An exposed β-strand beside a helix poses a mixed chemical problem: its backbone offers hydrogen bonds, while nonpolar side chains lie among polar and charged ones. Here the site belongs to RaiA, a bacterial ribosome-associated translation inhibitor, and the binder is a nanobody. All structures and binding effects described are computed, not measured.

Target: MQFVVQGRHLELTEALKAHCQTRIYDRAIRLVNDSAARMEVELADEFGEKQRSGDKACRIHLRAPGLSPIIVREVRPNMYEAIDLAADRLLEAIRRGLKKRESYSRESIKDLEALPPPITSGAAQKLATE

Starting nanobody: QVQLVESGGGLVQAGDSLRLSCAASGLTSSIYSMGWFRQAPGREREFVASIGKGGFIFYGTDSVKGRFAISRDNAKNTMYLQMNSLKPEDTAVYYCAASRRRLVGSSYDYWGQGTQVTVSS

A model of the two together, with the target as the first chain:
Amino acid sequence: MQFVVQGRHLELTEALKAHCQTRIYDRAIRLVNDSAARMEVELADEFGEKQRSGDKACRIHLRAPGLSPIIVREVRPNMYEAIDLAADRLLEAIRRGLKKRESYSRESIKDLEALPPPITSGAAQKLATE
Amino acid sequence: QVQLVESGGGLVQAGDSLRLSCAASGLTSSIYSMGWFRQAPGREREFVASIGKGGFIFYGTDSVKGRFAISRDNAKNTMYLQMNSLKPEDTAVYYCAASRRRLVGSSYDYWGQGTQVTVSS
Repeated sequence: MQFVVQGRHLELTEALKAHCQTRIYDRAIRLVNDSAARMEVELADEFGEKQRSGDKACRIHLRAPGLSPIIVREVRPNMYEAIDLAADRLLEAIRRGLKKRESYSRESIKDLEALPPPITSGAAQKLATE
Repeated sequence: QVQLVESGGGLVQAGDSLRLSCAASGLTSSIYSMGWFRQAPGREREFVASIGKGGFIFYGTDSVKGRFAISRDNAKNTMYLQMNSLKPEDTAVYYCAASRRRLVGSSYDYWGQGTQVTVSS
């Protein structure tokens, strides 16, 4: 999985980089371990005079083979809190997407068992990138 | 233990492109993350971008967003920084750095000597 983090109107400190790696990447890679997957994270200081939900935003965009694109966004007074909450929502969305994909595969197996021998329907992932 | 050598710097005009290279030698199997930093005269060293073995990419501030791209060739133990649409504000000494740690939350263990990039208007 390619994992890109971008800062916008804030310094991307070593502590923030480590937090993204631990809270987002390390948890997501256990669910979506695919070299064709791409995750983009934007950490932003969104200017606001009176913050009701805060002005630190974490936006995560995941694209992976066999999943619909996932976009989550959290805004909090604390950047670490925004990361934690966005990560939790991302993982929940991944789990829902994987469950839906698994149900589709089970239905396809049932259809194949009821029909003549199938033409090869699933190709293994052949390309890995670093 | 690990030696880092930058190359590809030089004098260019605003709007030009440059590609920086950082070649690692020695105990390169111990390297997890590599990164680019820059320092302009009279300013503090600034984080530009970093890349880890797992394809972890971090970009610094908005000033580099969409103009700079980091990449890594693990077989050659070489990291690259493609710099497009260069501005005079990009003028700095660019330093390569490498870390033995998987997590980037600590100081980099190895540093190169730096390569000068000068962008004239």

Numbering runs sequentially along each chain, without an antibody scheme. Initially, the binder's CDR2 loop pairs with the target strand at Phe3 and Val5, while CDR3 meets the helix. Each mutant is made from the best design so far and compared with it.

Is p.Phe58Trp predicted to bind worse than the starting design?

Result: Yes, far worse. The binder's Phe58 rests against target Val5, Leu12 and Lys17, between strand and helix. Tryptophan yields no reliable pose, perhaps because its double ring is too large.

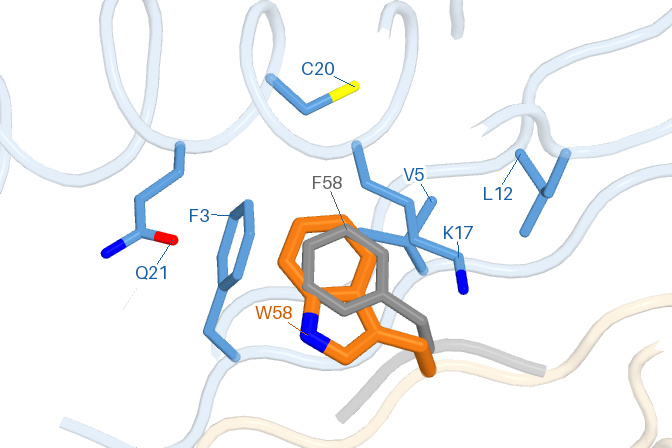
Position 58 in p.Phe58Trp, with the old side chain gray, the new one orange, and target residues including Val5, Leu12 and Lys17 blue. Throughout, dashed lines are the polar contacts of just the one model drawn; the discussion ignores those that don't recur across predictions.

Is p.Tyr59Trp expected to make a better binder?

Result: No, a poorer one. Like the binder's Tyr59, tryptophan touches target Gln6 and keeps a backbone hydrogen bond with Val5. However, it leaves Val4 and reaches Lys126 as the pose shifts, suggesting an awkward fit.

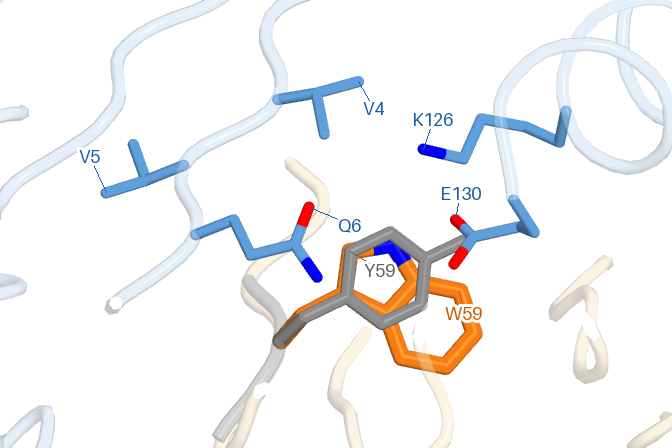
p.Tyr59Trp with target Val4, Val5, Gln6 and Lys126.

Does p.Tyr108Phe worsen predicted binding?

Result: No, the two are comparable. The binder's Tyr108 only grazes target Glu14 and Lys17, and phenylalanine makes no lasting contact, so the hydroxyl seems to contribute little. The mutation is not kept.

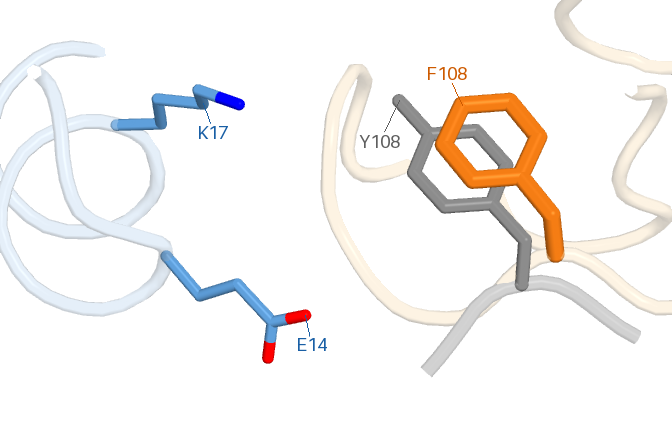
p.Tyr108Phe with target Glu14 and Lys17.

Is the target predicted to be held less tightly after p.Gly54Ser + p.Arg100Ser?

Result: No, about equally tightly. Binder position 54 brushes target Met1 and Tyr25 either way, and position 100 has no persistent contact. Both look peripheral, and neither mutation is kept.

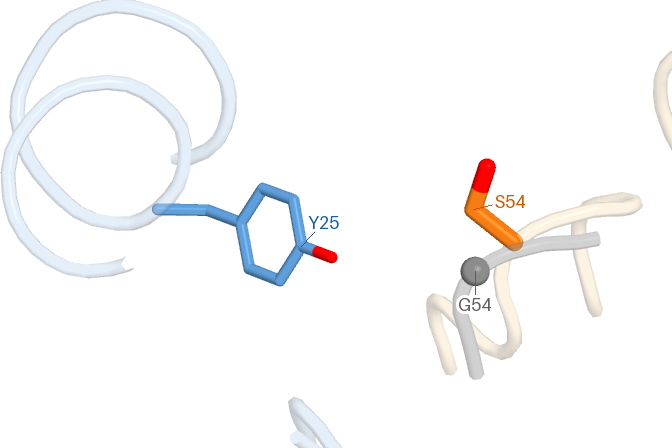
p.Gly54Ser beside target Tyr25.

True or false: p.Tyr59Trp + p.Ser106Ala changes modelled binding very little.

Result: False; it deteriorates. The binder's Trp59 again loses target Val4, while Ala106, like serine, only skims Glu14. Since tryptophan alone also does worse, it is the likelier cause.

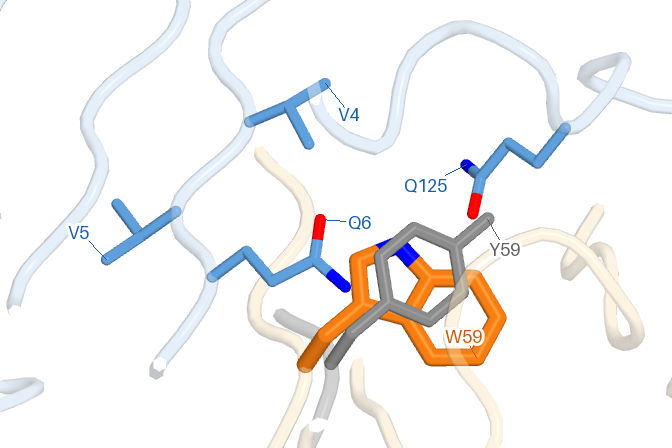
p.Tyr59Trp with target Val4, Val5, Gln6 and Gln125.

Is p.Gly55His computed to be worse at binding the target?

Result: No, it is better, and becomes the best design so far. Histidine keeps glycine's backbone hydrogen bond with target Phe3. Elsewhere, binder Phe58 gains target Gln21 and binder Leu103 gains Ala18, while binder Arg102 loses its backbone bond to Gln21. Replacing flexible glycine may steady CDR2.

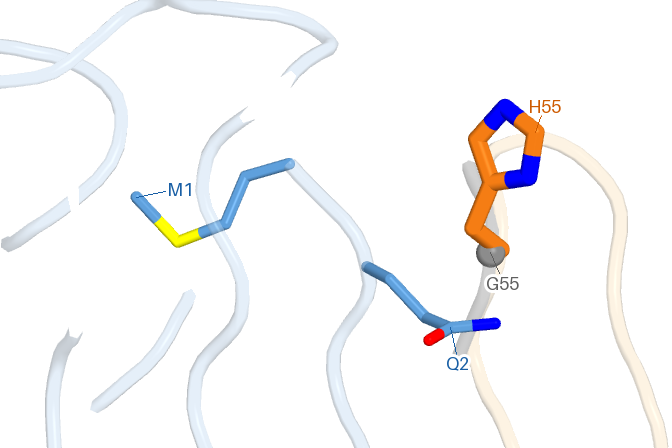
p.Gly55His with target Met1 and Gln2.

Does p.Tyr59Ala give a better predicted binder?

Result: No, a poorer one. Alanine keeps the backbone bond with target Val5 and adds one with Gly7, but loses tyrosine's contact with Val4. Backbone pairing apparently cannot replace the ring.

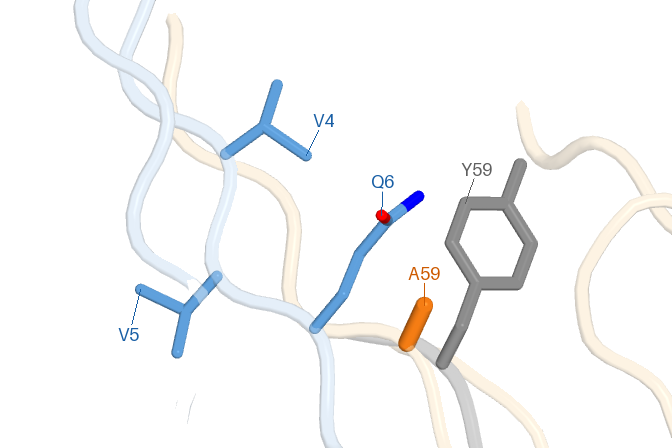
p.Tyr59Ala with target Val4, Val5 and Gln6.

Is p.Phe56Leu worse at binding in the model?

Result: No, it's better, and is carried forward alongside His55. Leucine touches the same target residues as phenylalanine: Phe3, Gln21 and Tyr25. The binder's neighbouring Phe58 trades target Gln21 for Phe3, so the smaller side chain may let the nonpolar groups nest more snugly.

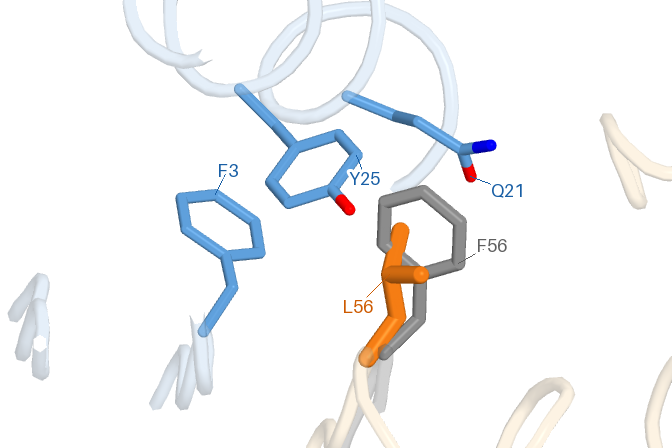
p.Phe56Leu with target Phe3, Gln21 and Tyr25.

Is a looser hold on the target expected after p.Arg102Pro + p.Ser107Thr?

Result: Yes, looser. In the best design so far, binder Arg102 forms a salt bridge with target Asp26 and a backbone hydrogen bond to Gln21. Proline makes neither, and position 107 has no stable contact either way. The lost charge pair is a plausible cause, though the mutations are not separated.

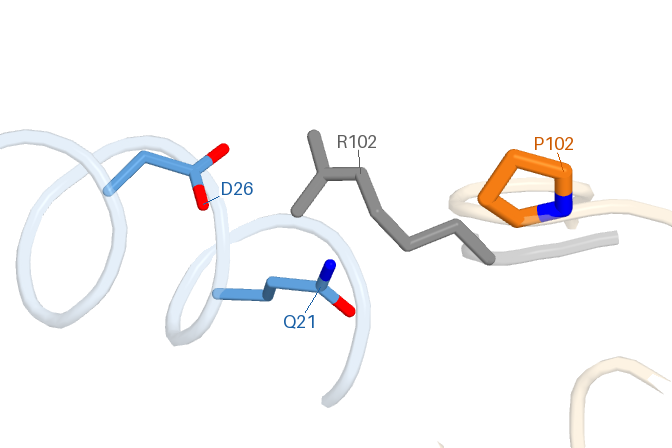
p.Arg102Pro with target Gln21 and Asp26.

True or false: p.Phe58Asn + p.Arg102Phe leaves predicted binding much the same.

Result: False; it deteriorates greatly, and no dependable pose emerges. Small, polar asparagine replaces the ring lying against target Phe3, Val5, Leu12 and Lys17, while phenylalanine cannot form a salt bridge with Asp26. Either could contribute.

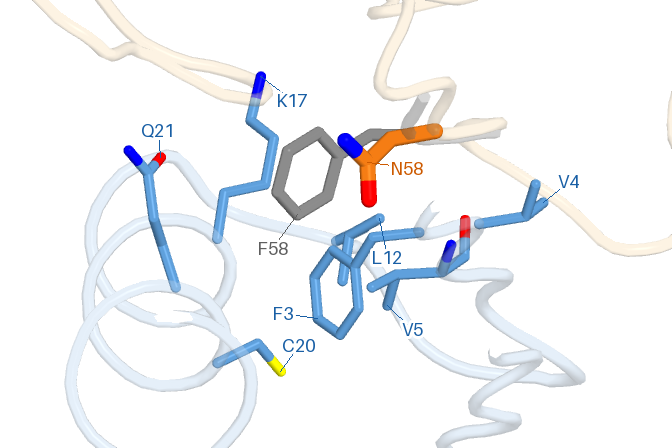
p.Phe58Asn laid onto the earlier design's pose, with target Phe3, Val5, Leu12 and Lys17.

Is p.Tyr59Asp predicted to be worse than the best design so far?

Result: Yes, it is worse. Aspartate keeps the backbone bond with target Val5 and hydrogen-bonds to Gln6, but loses Val4 and the Gly7 bond. Tryptophan, alanine and aspartate all give up Val4, suggesting that tyrosine's fit there matters.

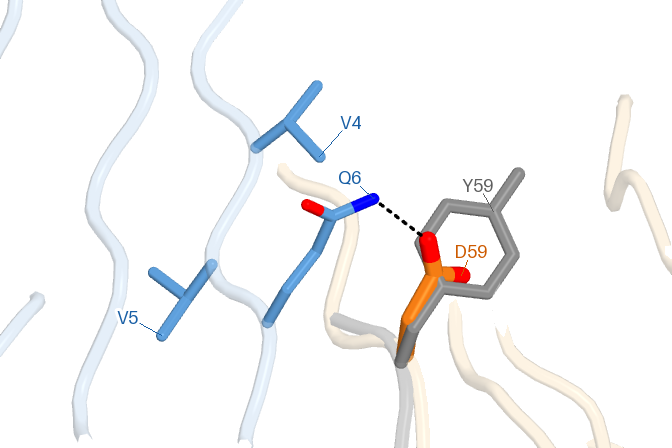
p.Tyr59Asp with target Val4, Val5 and Gln6.

Should p.Phe58Gly be the better binder, by the predictions?

Result: No, it is far poorer, and its placement is uncertain. Removing the binder's ring presumably leaves a gap against target Phe3, Val5, Leu12 and Lys17 and makes the strand floppier.

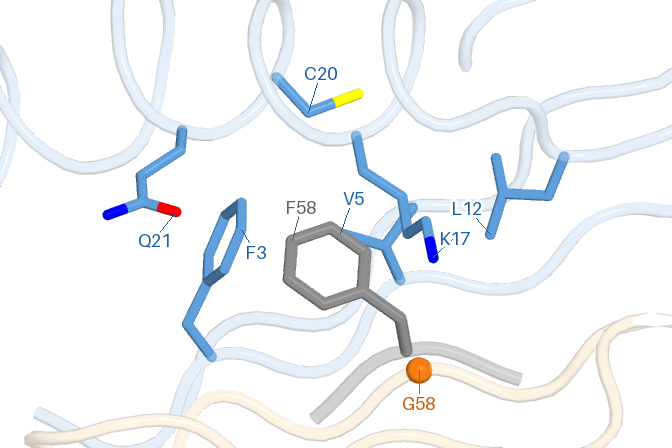
p.Phe58Gly laid onto the earlier design's pose, with target Phe3, Val5, Leu12 and Lys17.

Does p.Gly105Lys + p.Ser106Lys make computed binding worse?

Result: No, better, and both lysines are kept. The contacts do not explain why: binder Lys105 loses glycine's faint touch on target Glu14 and Ala18, and Lys106 only grazes Glu14, as serine does. Longer-range attraction to that glutamate is possible, but neither lysine can be credited alone.

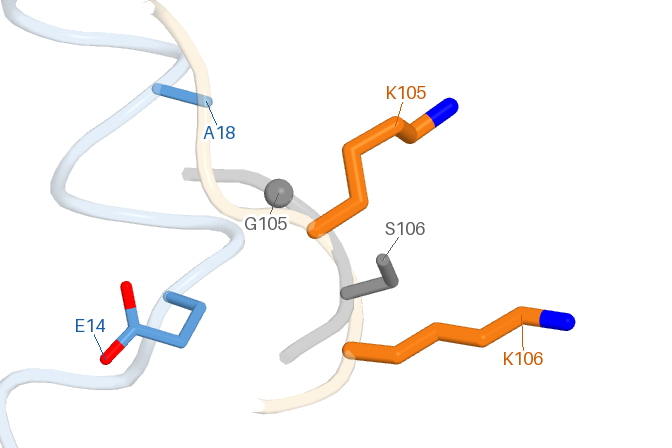
p.Gly105Lys + p.Ser106Lys with target Glu14 and Ala18.

Will the target be bound less tightly in the model after p.Phe58Pro?

Result: Yes, much less tightly, with no trustworthy pose. Proline removes the ring contacting target Phe3, Val5, Leu12 and Lys17, and may distort the binder's strand. With larger and smaller replacements all faring badly, this spot seems to need phenylalanine's shape.

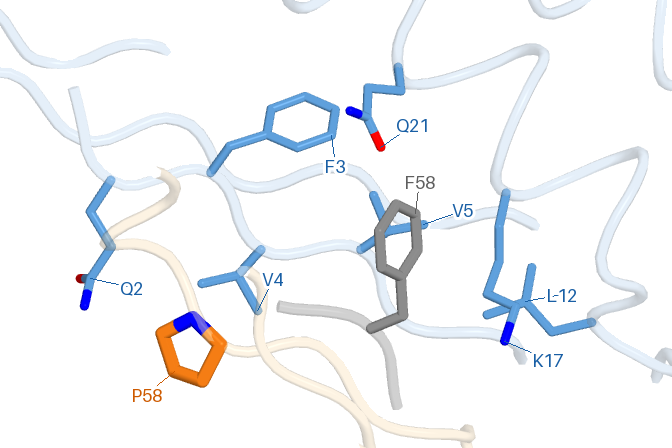
p.Phe58Pro laid onto the earlier design's pose, with target Phe3, Val5, Leu12 and Lys17.

True or false: p.Ile57Trp has little effect on predicted binding.

Result: False; it deteriorates sharply. Tryptophan retains isoleucine's backbone bonds with target Phe3 and Val5 and its contact with Val4, and adds Gln2. But the pose shifts, and binder His55 loses the hydrogen bond and packing it has with target Tyr25 in the best design so far. The extra bulk probably displaces the loop.

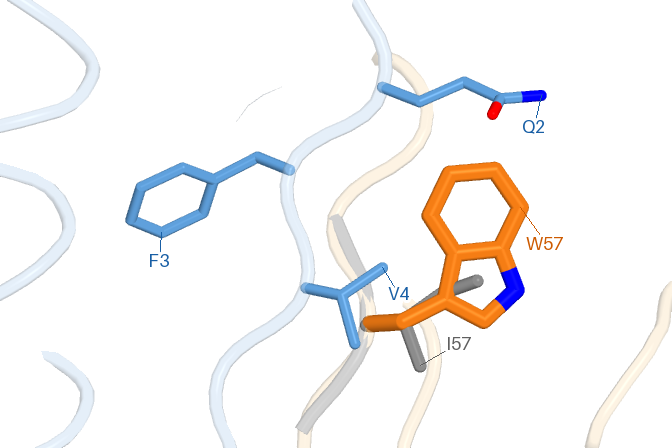
p.Ile57Trp with target Gln2, Phe3 and Val4.

Is p.Val104Lys expected to be worse at binding the target?

Result: Yes, it is worse. The binder's Val104 lies against target Glu14, whereas lysine makes a backbone bond with Ala15 and no salt bridge. Binder His55 also loses target Tyr25, and Leu103 loses Ala18. Positive charge near Glu14 does not appear to help automatically.

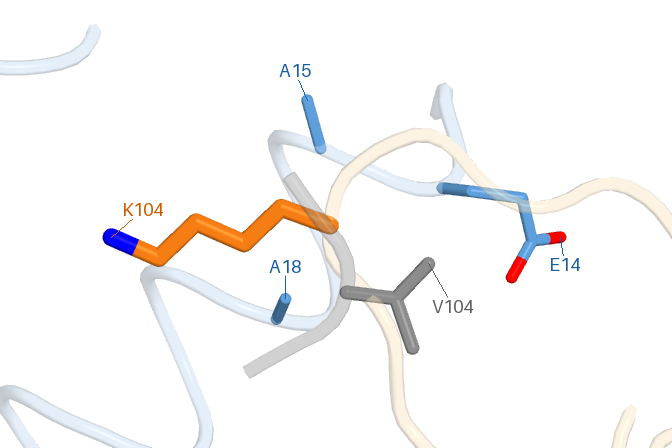
p.Val104Lys with target Glu14, Ala15 and Ala18.

Does p.His55Gly + p.Leu56Phe produce the better binder in the model?

Result: No, a poorer one. Restoring these original residues preserves the backbone bond with target Phe3 but removes histidine's contacts with Tyr25. The binder's Phe58 also switches from target Phe3 back to Gln21. This agrees with the earlier separate gains from His55 and Leu56.

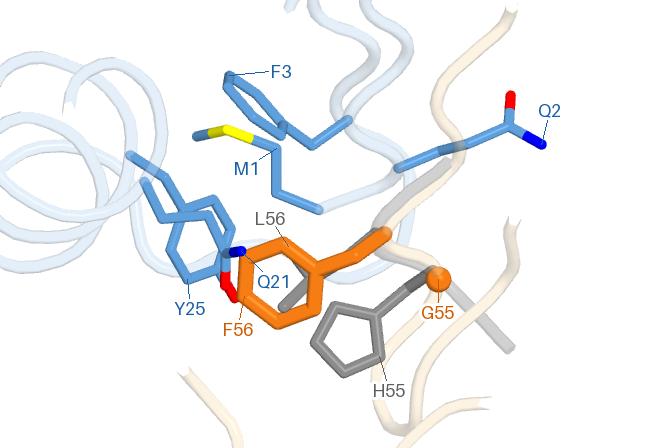
p.His55Gly + p.Leu56Phe with target Phe3, Gln21 and Tyr25.

Is p.Leu56Phe + p.Leu103Arg worse in predicted binding?

Result: Yes, far worse. The binder's Leu103 covers target Ala18, Gln21 and Thr22, while arginine keeps only Ala18. Phe56 retains leucine's partners, but binder His55 loses its hydrogen bond to target Tyr25. Arginine probably suits this uncharged patch poorly, although Phe56 may share the cost.

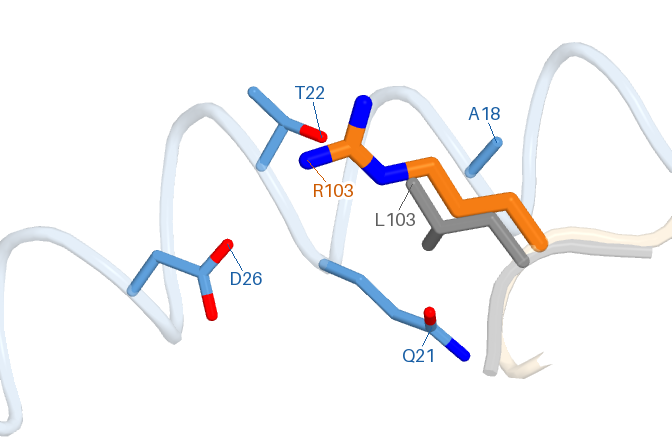
p.Leu103Arg with target Ala18, Gln21, Thr22 and Asp26.

The best design overall carries p.Gly55His + p.Phe56Leu + p.Gly105Lys + p.Ser106Lys. It is predicted to bind far better than the start, with a confidently modelled interface.

Final nanobody: QVQLVESGGGLVQAGDSLRLSCAASGLTSSIYSMGWFRQAPGREREFVASIGKGHLIFYGTDSVKGRFAISRDNAKNTMYLQMNSLKPEDTAVYYCAASRRRLVKKSYDYWGQGTQVTVSS

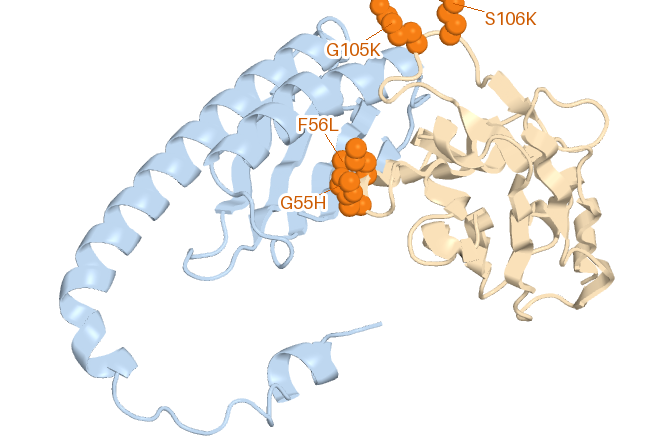
The final complex, with the target pale blue, the binder pale orange, and side chains that differ from the start as orange spheres.

For this target, the predictions favor a CDR2 strand paired with the backbone of target Phe3, Val5 and Gly7, supported by closely fitting side chains. Binder position 58 is especially sensitive, preferring phenylalanine between strand and helix. Tyrosine at 59 and compact isoleucine at 57 suit target Val4, while leucine at 56 and histidine at 55 suit the area around Tyr25.

Along the helix, they favor nonpolar binder Leu103 and Val104, Arg102 opposite target Asp26, and the lysine pair at 105 and 106, whose benefit remains unexplained. Framework contacts also persist, though untested: binder Phe47 with target Leu12 and Lys17, Asp62 with Arg8 and His9, and Lys65 with Glu42.

The predictions argue against tryptophan at binder positions 57 to 59, shrinking the rings at 58 or 59, and long charged side chains at 104 and probably 103.